# Shaping a minibinder against phosphoribosylanthranilate isomerase

Our target is N-(5'-phosphoribosyl)anthranilate isomerase from Planctomycetia, an enzyme of tryptophan biosynthesis.

Here is its sequence, which may be one domain of the protein: MKQLFQTKVCGITSITDARICVEAGVDAIGLNFFPESPRSISPELAITIAEAVRGKIKLVGLFVNETPKVIRDLHAAVGFDYVQLHGDEDPYYLKNLSPLPLIKAFRCQSNHPATIIDYLGACTTLDVTLQAILLDAYQPGTYGGTGHQLDWETLDLQTSTFGGLPIILAGGITDENVIDAITSARPQAIDTASGVESAPGRKDRDKVQRFSERARLTFDSPENT

And here is the 63-residue minibinder we start from: MKKKETEEFRKELKEFLEELFEGWEHKETAIERALDQFENYLKNGTMNSVEEGKEYFEEVASL

Predicted complex (target, then binder):
């Protein structure tokens, strides 16, 4: 079983930003194919980005309620290391994507932990294998796009609550709060998108570098093992 | 849903999206795309209120 990444920067919309992530030591980047997202990119751009950074960083394709055929076609064209499903995809839908390397995301605001546990039980029954789950704790704030800081004090991801799957923590993570997010929730990986941007869909080099360095040092700390 | 109600909901959502998409490189295009999608959701019953639209697009903007 291949080892999951520790740091991911999602919403890469240019070769320049992909290279910023490579130079910063980020483990994975996300390529968003959800047309309604400000970070959505075309298949042609995704191929170009992938060619520029292949072998230097993991590629994660992000989809929301997309058809399995489109996902398989894009995977064949781009070459993702993981496919992240961020919509309302049920376990039968995931069965249709086997054996792609799947990450299933759950929005914490709309998913009680028991609901997630039931979902994973259904995956086991259907022989659907996940590489990880992503817990998206983004909570809508006031209009204008401000997210709320996660309530990490109520999460303990060191225990195997979700069947021993690696857990990626997302939602409101920034270079400024990443140390607190890791030390409080103790996830196996951390994800950011807007939290390291200068504008929607454009990454800030300094924020990406601080995010990557702070995450690495915090994950390497003995108290987080 | 009546066409007049849809037009009223569309106008209200547009005001919200103007604020939500502030700073986006292609703000006007993003707003028009979101409003067209919202109308489709109203017509097919996926959404029944402007509040559902605001919640949805705030979440979408986070992705």
């Amino acid at each position: 079983m291949k080892q999951l990444f520790q740091t991911k920067v999602c919403g890469i919309t240019s070769i320049t930003d992909a290279r910023i992530c490579v130079e910063a030591g980020v483990d994975a980047i996300g390529l968003n194919f959800f047309p309604e997202s400000p970070r959505s990119i075309s298949p042609e751009l995704a191929i170009t980005i992938a060619e520029a950074v292949r072998g230097k960083i993991k590629l994660v394709g992000l989809f929301v309620n997309e058809t399995p055929k489109v996902i398989r076609d894009l995977h064949a064209a781009v070459g993702f290391d993981y496919v992240q499903l961020h919509g309302d995809e049920d376990p039968y839908y995931l069965k249709n994507l086997s054996p792609l390397p799947l990450i299933k995301a759950f929005r914490c605001q709309s998913n009680h932990p028991a609901t997630i546990i039931d979902y994973l039980g259904a995956c086991t029954t259907l022989d659907v294998t996940l590489q990880a789950i992503l817990l998206d704790a983004y909570q809508p704030g006031t209009y204008g796009g401000t997210g709320h800081q996660l309530d990490w004090e109520t999460l303990d991801l060191q225990t195997s609550t979700f069947g021993g799957l690696p857990i990626i923590l997302a939602g409101g993570i920034t270079d400024e709060n990443v140390i607190d997010a890791i030390t409080s929730a103790r996830p196996q990986a951390i994800d950011t998108a807007s939290g390291v941007e200068s504008a929607p869909g454009r990454k800030d080099r300094d924020k990406v570098q601080r995010f990557s360095e702070r995450a690495r040092l915090t994950f390497d700390s003995p108290e987080n093992t | 849903m009546k066409k007049k109600e849809t037009e009223e909901f569309r106008k209200e959502l547009k005001e919200f999206l103007e604020e939500l998409f502030e700073g986006w490189e292609h703000k006007e295009t993003a707003i028009e795309r979101a409003l067209d999608q919202f109308e489709n959701y109203l017509k097919n019953g996926t959404m029944n209120s402007v509040e559902e639209g605001k919640e949805y697009f705030e979440e979408v903007a986070s992705l």

The site on the target is mostly loops. One runs from F34 to S40, another includes Y138 and Y143, and a third carries P200, G201 and R202. Target V64 and H86 also lie in loops, while strands supply N32, R107 and D136.

Every structure and every shift in binding here is computed by a model, not measured. Each design makes one edit to the best binder so far, which we'll call the template, and is compared with it.

## The binder's helices and tail

We begin with Y56V, in the binder's third helix. The starting binder cannot be placed reliably on the target, so we can't say what the tyrosine touches. The design ranks lower. Its placement is just as uncertain, leaving no contacts to explain the drop.

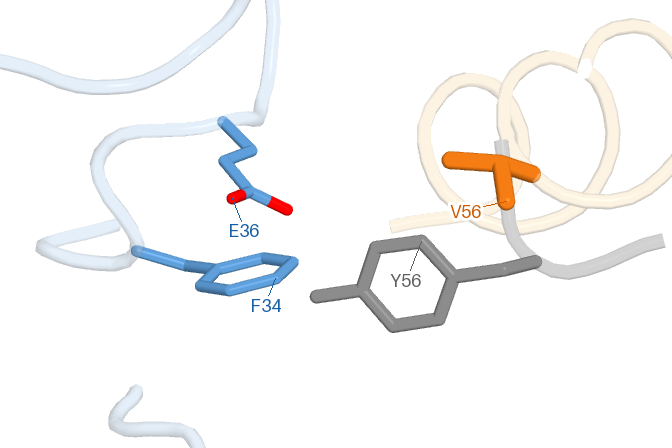
Y56V near target F34 and E36, with the old side chain in gray, the new one in orange and the target's residues in blue. These views use one predicted model apiece and draw its polar contacts as dashes; the text counts only contacts that most of the models share.

Next, Q37E gives the second helix an acid in place of an amide whose partners are unknown. The edit is predicted to be tolerated, with no real change in rank. The binder still has no settled position, and we keep the template.

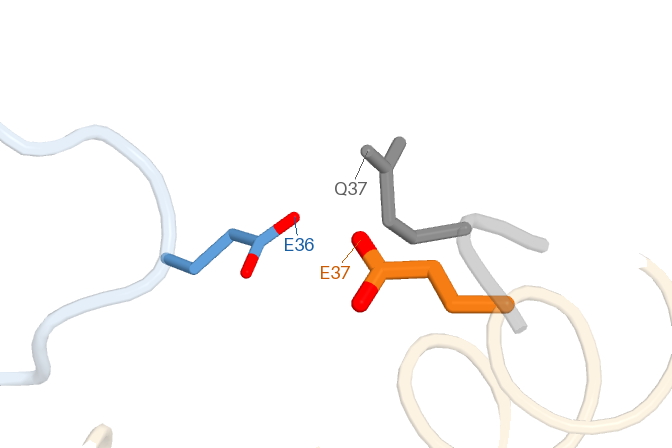
Q37E beside target E36.

What about the tail? L63D replaces the binder's last residue, a leucine we cannot yet place, with aspartate. This is a predicted loss. Giving up a hydrophobic side chain may be the cost, but we have no dependable structure to check that against.

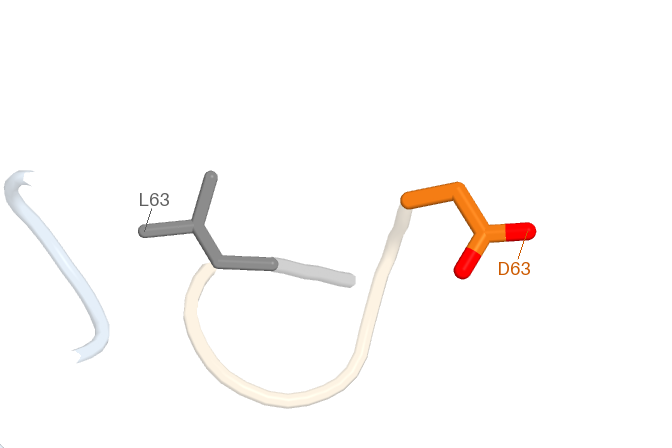
L63D, with the old binder laid onto the new pose and no target residue near enough to draw.

In the first helix, F16V trades an aromatic ring, again without known partners, for a small branched side chain. Predicted affinity is about the same. The binding mode remains unresolved, so we learn little about the ring, and it stays.

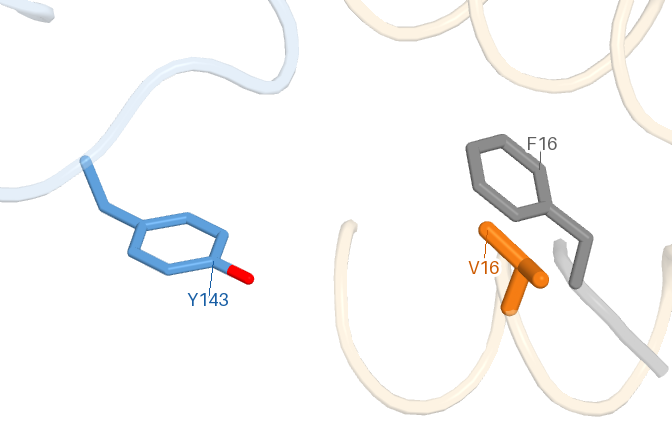
F16V near target Y143.

Back in the third helix, Y56K puts a flexible, positive side chain in place of the still unplaced tyrosine. The result is a poorer predicted binder. There is again no trustworthy pose, though the losses with both valine and lysine suggest that tyrosine offers something particular.

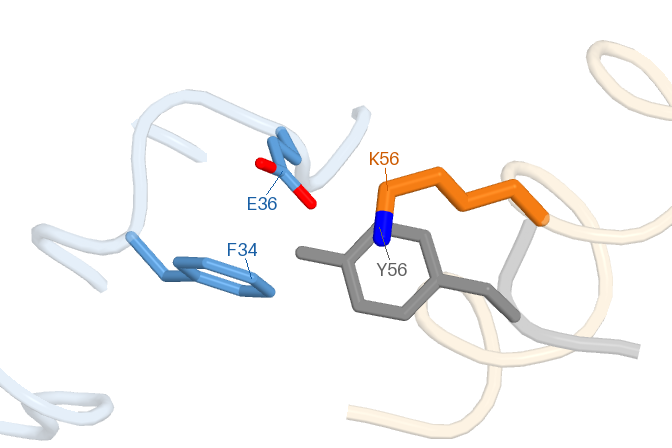
Y56K with target F34 and E36.

One turn along, E59W replaces a glutamate, whose contacts are equally unknown, with tryptophan. This design ranks far higher and becomes the template. Now we have a credible pose: binder W59 lies against target V64, H86 and R107 and hydrogen bonds to target D136. The indole probably acts as an anchor, offering a broad face for packing and an NH for an aspartate that glutamate would tend to repel.

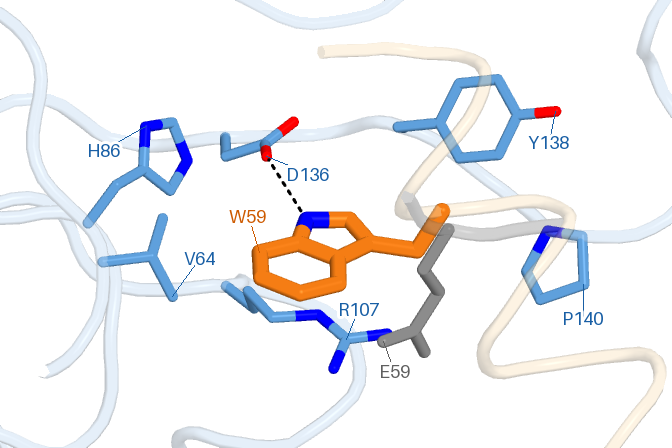
E59W among target V64, H86, R107, D136, Y138 and P140.

## Around target R39, Y143 and D136

Now take A61E, in the third helix, where the alanine's backbone hydrogen bonds to target R39. The ranking hardly moves, and the template keeps alanine. Glutamate makes the same backbone bond and forms no salt bridge with the arginine, so the main chain seems to be what counts here.

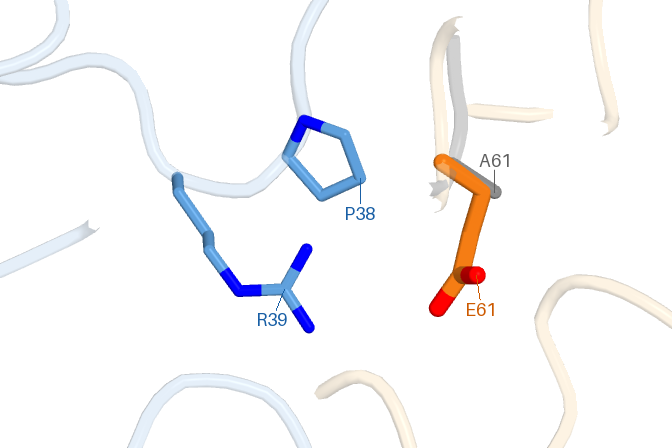
A61E beside target P38 and R39.

L20Y changes a first-helix leucine that rests against target Y143. The edit is predicted to be damaging. The tyrosine keeps that contact and adds a hydrogen bond to target Y138, but binder W59 parts from target V64, and binder L63 loses a backbone bond to target N32. Perhaps the larger ring nudges the whole binder out of its seat.

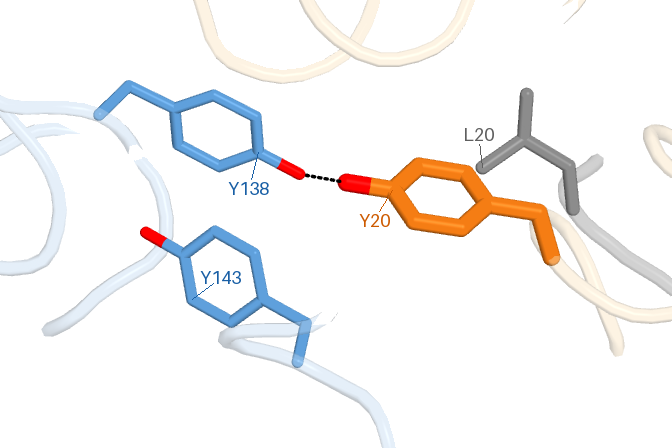
L20Y with target Y138 and Y143.

With W59Q, glutamine replaces the tryptophan that meets target V64, H86, R107 and D136. Predicted affinity is far lower. Of those partners, only R107 remains. Glutamine can donate a hydrogen bond too, but this spot appears to need the reach and flat surface of the indole.

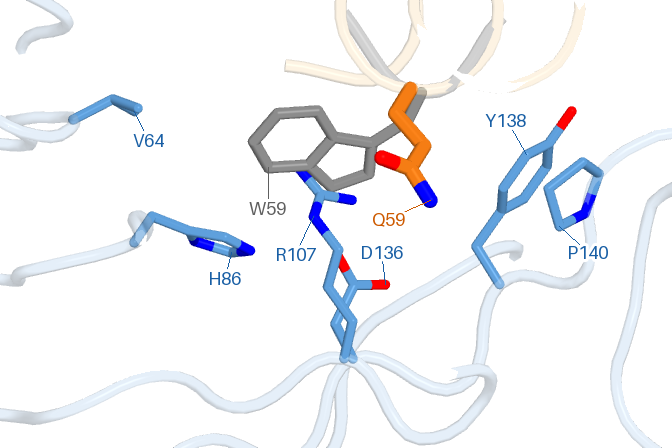
W59Q among target V64, H86, R107, D136, Y138 and P140.

## Facing target E36

Q37A shortens a second-helix glutamine that only grazes target E36. We get a predicted gain, and the template now carries E59W+Q37A. The alanine sits against target E36, while binder F21 picks up target P38 and binder W24 picks up target R39 and G201. In exchange, binder W59 loses target V64, and binder L63 loses target N32 and F34. A smaller side chain plausibly lets the binder settle more comfortably against this loop.

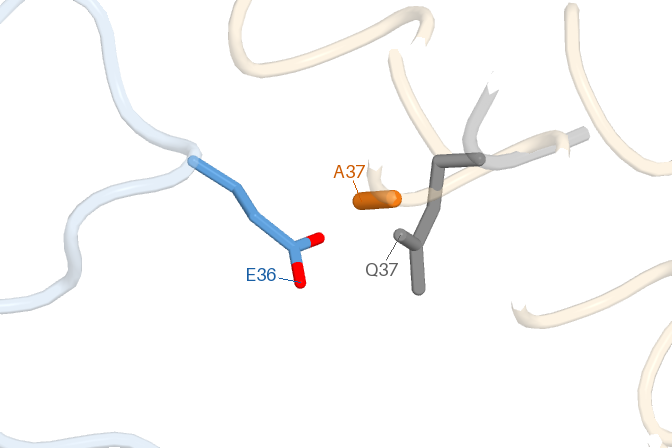
Q37A beside target E36.

We return to the third helix with Y56M, and this time we can see the tyrosine hydrogen bonding to target E36. The design ranks lower. Methionine leans on target F34 and binder W59 regains target V64, but the hydrogen bond is gone, as is the packing of binder Y41 against target E36. Valine, lysine and methionine all lack a hydroxyl held on a rigid ring, which may be what this position needs.

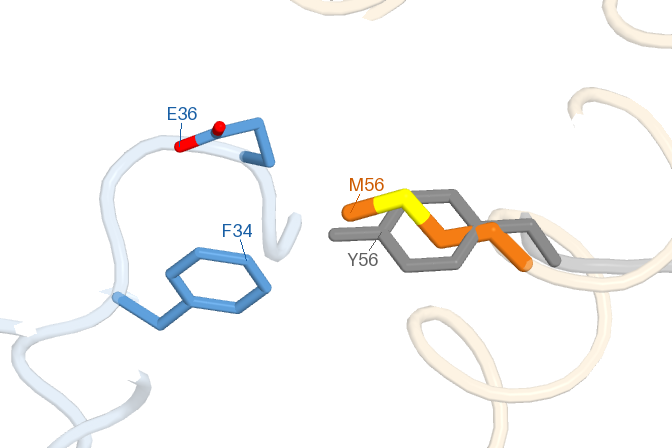
Y56M with target F34 and E36.

Next door, F57M replaces a phenylalanine that just brushes target E36. Predicted affinity falls. Methionine is equally peripheral, and the other changes are added contacts, binder R33 with target P35 and binder Y56 with target E36. The interface doesn't explain this one; the ring may help support the binder's own fold.

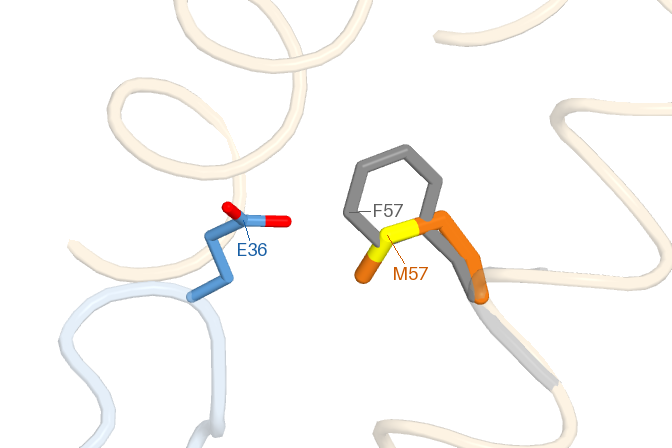
F57M near target E36.

## Where the binder's C-terminus meets the target

At the end of the third helix, S62R swaps a serine lying against target Y138 for arginine. This makes a poorer predicted binder. The arginine keeps that contact and forms a salt bridge with target D136, and other additions include a salt bridge from binder E25 to target R202. However, binder F21 comes off target P38, and binder W24 comes off target R39 and G201. Making room for arginine may cost more in packing than the charge pairs return.

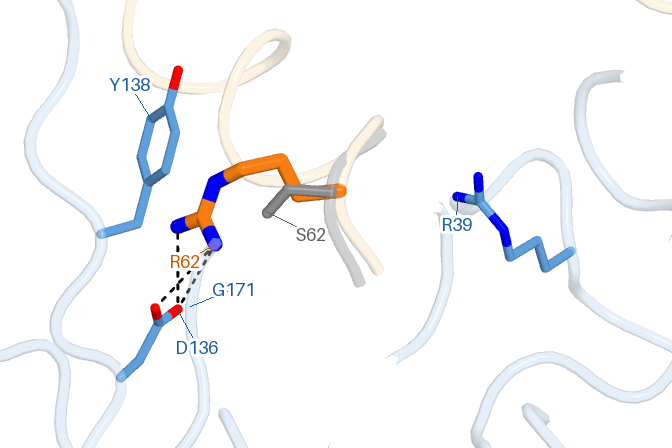
S62R with target R39, D136, Y138 and G171.

L63Y enlarges the terminal leucine, which touches target H86 and bonds through its backbone to target R39. The edit is predicted to be damaging. Tyrosine reaches target C10, L62 and H86 and hydrogen bonds to target Q84 and D191, while the backbone of binder S62 gains a bond to target S194. Yet the bond to target R39 disappears, and binder V60 leaves target E36. Possibly the ring displaces the helix end, and its new hydrogen bonds do not repay the removal of water from polar groups.

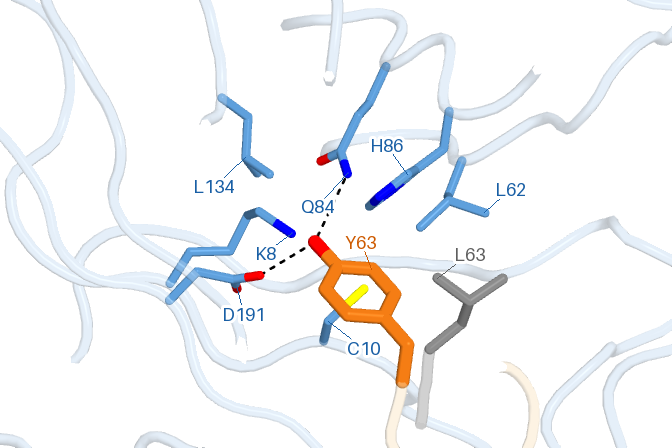
L63Y among target K8, C10, L62, Q84, H86, L134 and D191.

## Along the target's P38 and Y143 loops

A37K places a positive charge where the second-helix alanine rests against target E36. It comes out as a predicted loss. Lysine does pack and form a salt bridge with that glutamate, and binder L63 gains target N32, F34 and S37. But the contacts of binder F21 and W24 that arrived with alanine vanish. Since alanine outranks both glutamine and lysine, and glutamate made no difference earlier, small size seems to matter more than charge.

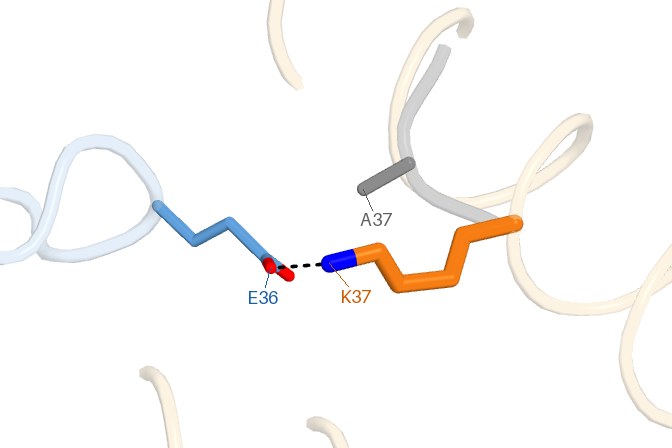
A37K beside target E36.

V60K puts lysine in the third helix, where valine nestles among target F34, E36 and S37. The design ranks far lower. The binder can no longer be positioned with any confidence. The likely reading is that a long, charged side chain cannot fit this close-packed spot, even with an acid nearby.

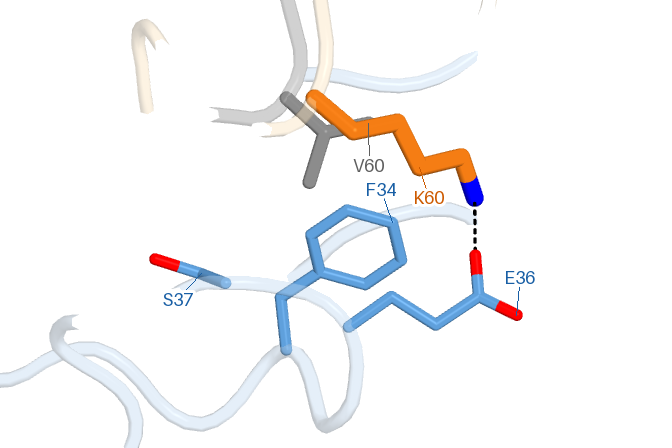
V60K with target F34, E36 and S37.

In the second helix, A30L lengthens an alanine that scarcely reaches target P38. Predicted affinity is higher, and the edit joins the template. Leucine now packs against that proline, probably filling a gap over its nonpolar ring. Binder Y56 also gains packing with target E36, and binder E58 bonds to the backbone of target T142, although binder A37 draws away from target E36 and binder V60 from target S37.

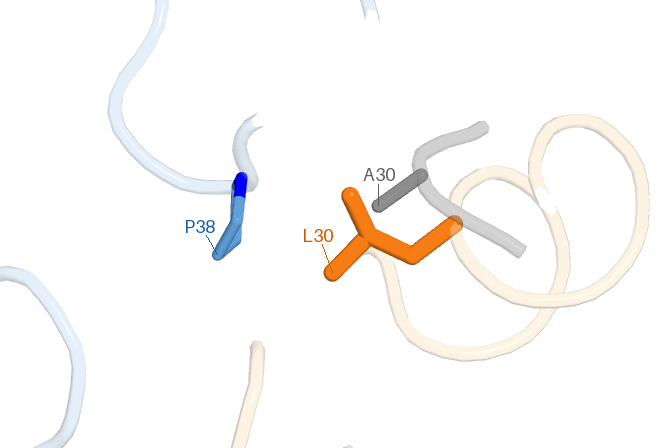
A30L beside target P38.

E19R reverses the charge of a first-helix glutamate at the very fringe of target Y143. The prediction is essentially unchanged, and the template stays. Arginine makes no more of that contact, which suggests that this position mostly faces solvent.

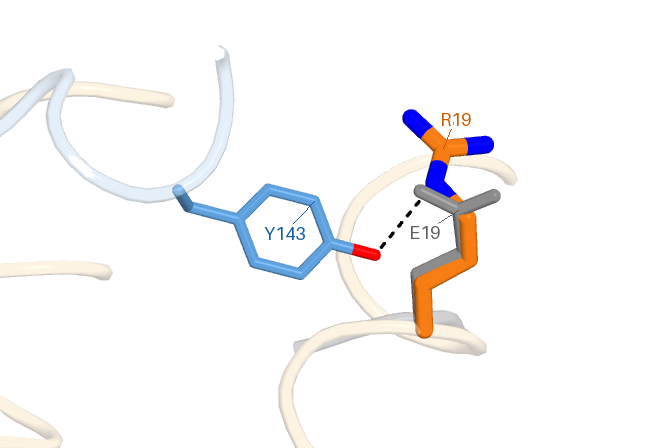
E19R near target Y143.

## The interface as a whole

The best design overall is A30L+Q37A+E59W. It ranks far higher than the start, and its interface is predicted with confidence.

Here is its sequence: MKKKETEEFRKELKEFLEELFEGWEHKETLIERALDAFENYLKNGTMNSVEEGKEYFEWVASL

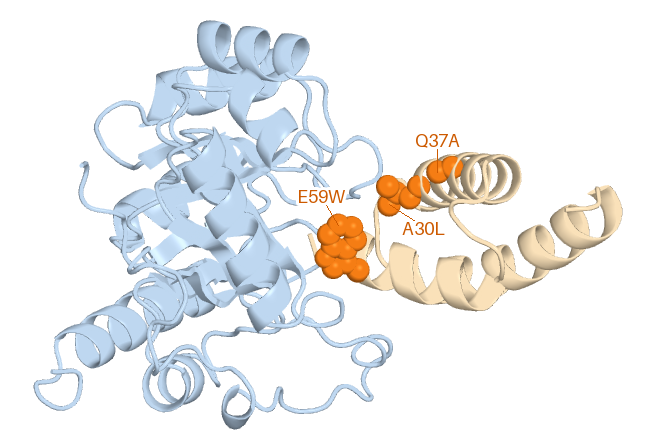
The whole final complex, with the target in pale blue, the binder in pale orange and the side chains changed by A30L+Q37A+E59W as orange spheres.

So what does this target want? Above all, the predictions favor an anchoring third helix. Binder W59 lays a large aromatic face on target H86 and R107 and bonds to target D136, while the compact, nonpolar binder V60 fits against target F34 and E36. Beside them, they favor tyrosine at binder position 56, bonding to target E36, and phenylalanine at 57. At the tail, they prefer a small serine at 62 against target Y138 and leucine at 63 against target F34 and H86, with the backbone of binder A61 and L63 holding target R39.

They also favor a hydrophobic cover for target P38, made of binder F21, W24 and L30, together with a small residue at binder position 37. Other modelled contacts are less well tested. Binder F16 and L20 lie on target Y143, binder E58 hydrogen bonds along that same loop, and binder R33 and Y41 bond to the backbone of target P35 and to target E36, respectively.

What they disfavor is giving up the rings at binder positions 56, 57 or 59, putting lysine at 60, or adding bulk at 20, 37, 62 or 63. At those last four positions, a new salt bridge or hydrogen bond comes with lost contacts elsewhere and lower predicted affinity, so the predictions reward the fit of the whole interface over any single attractive contact.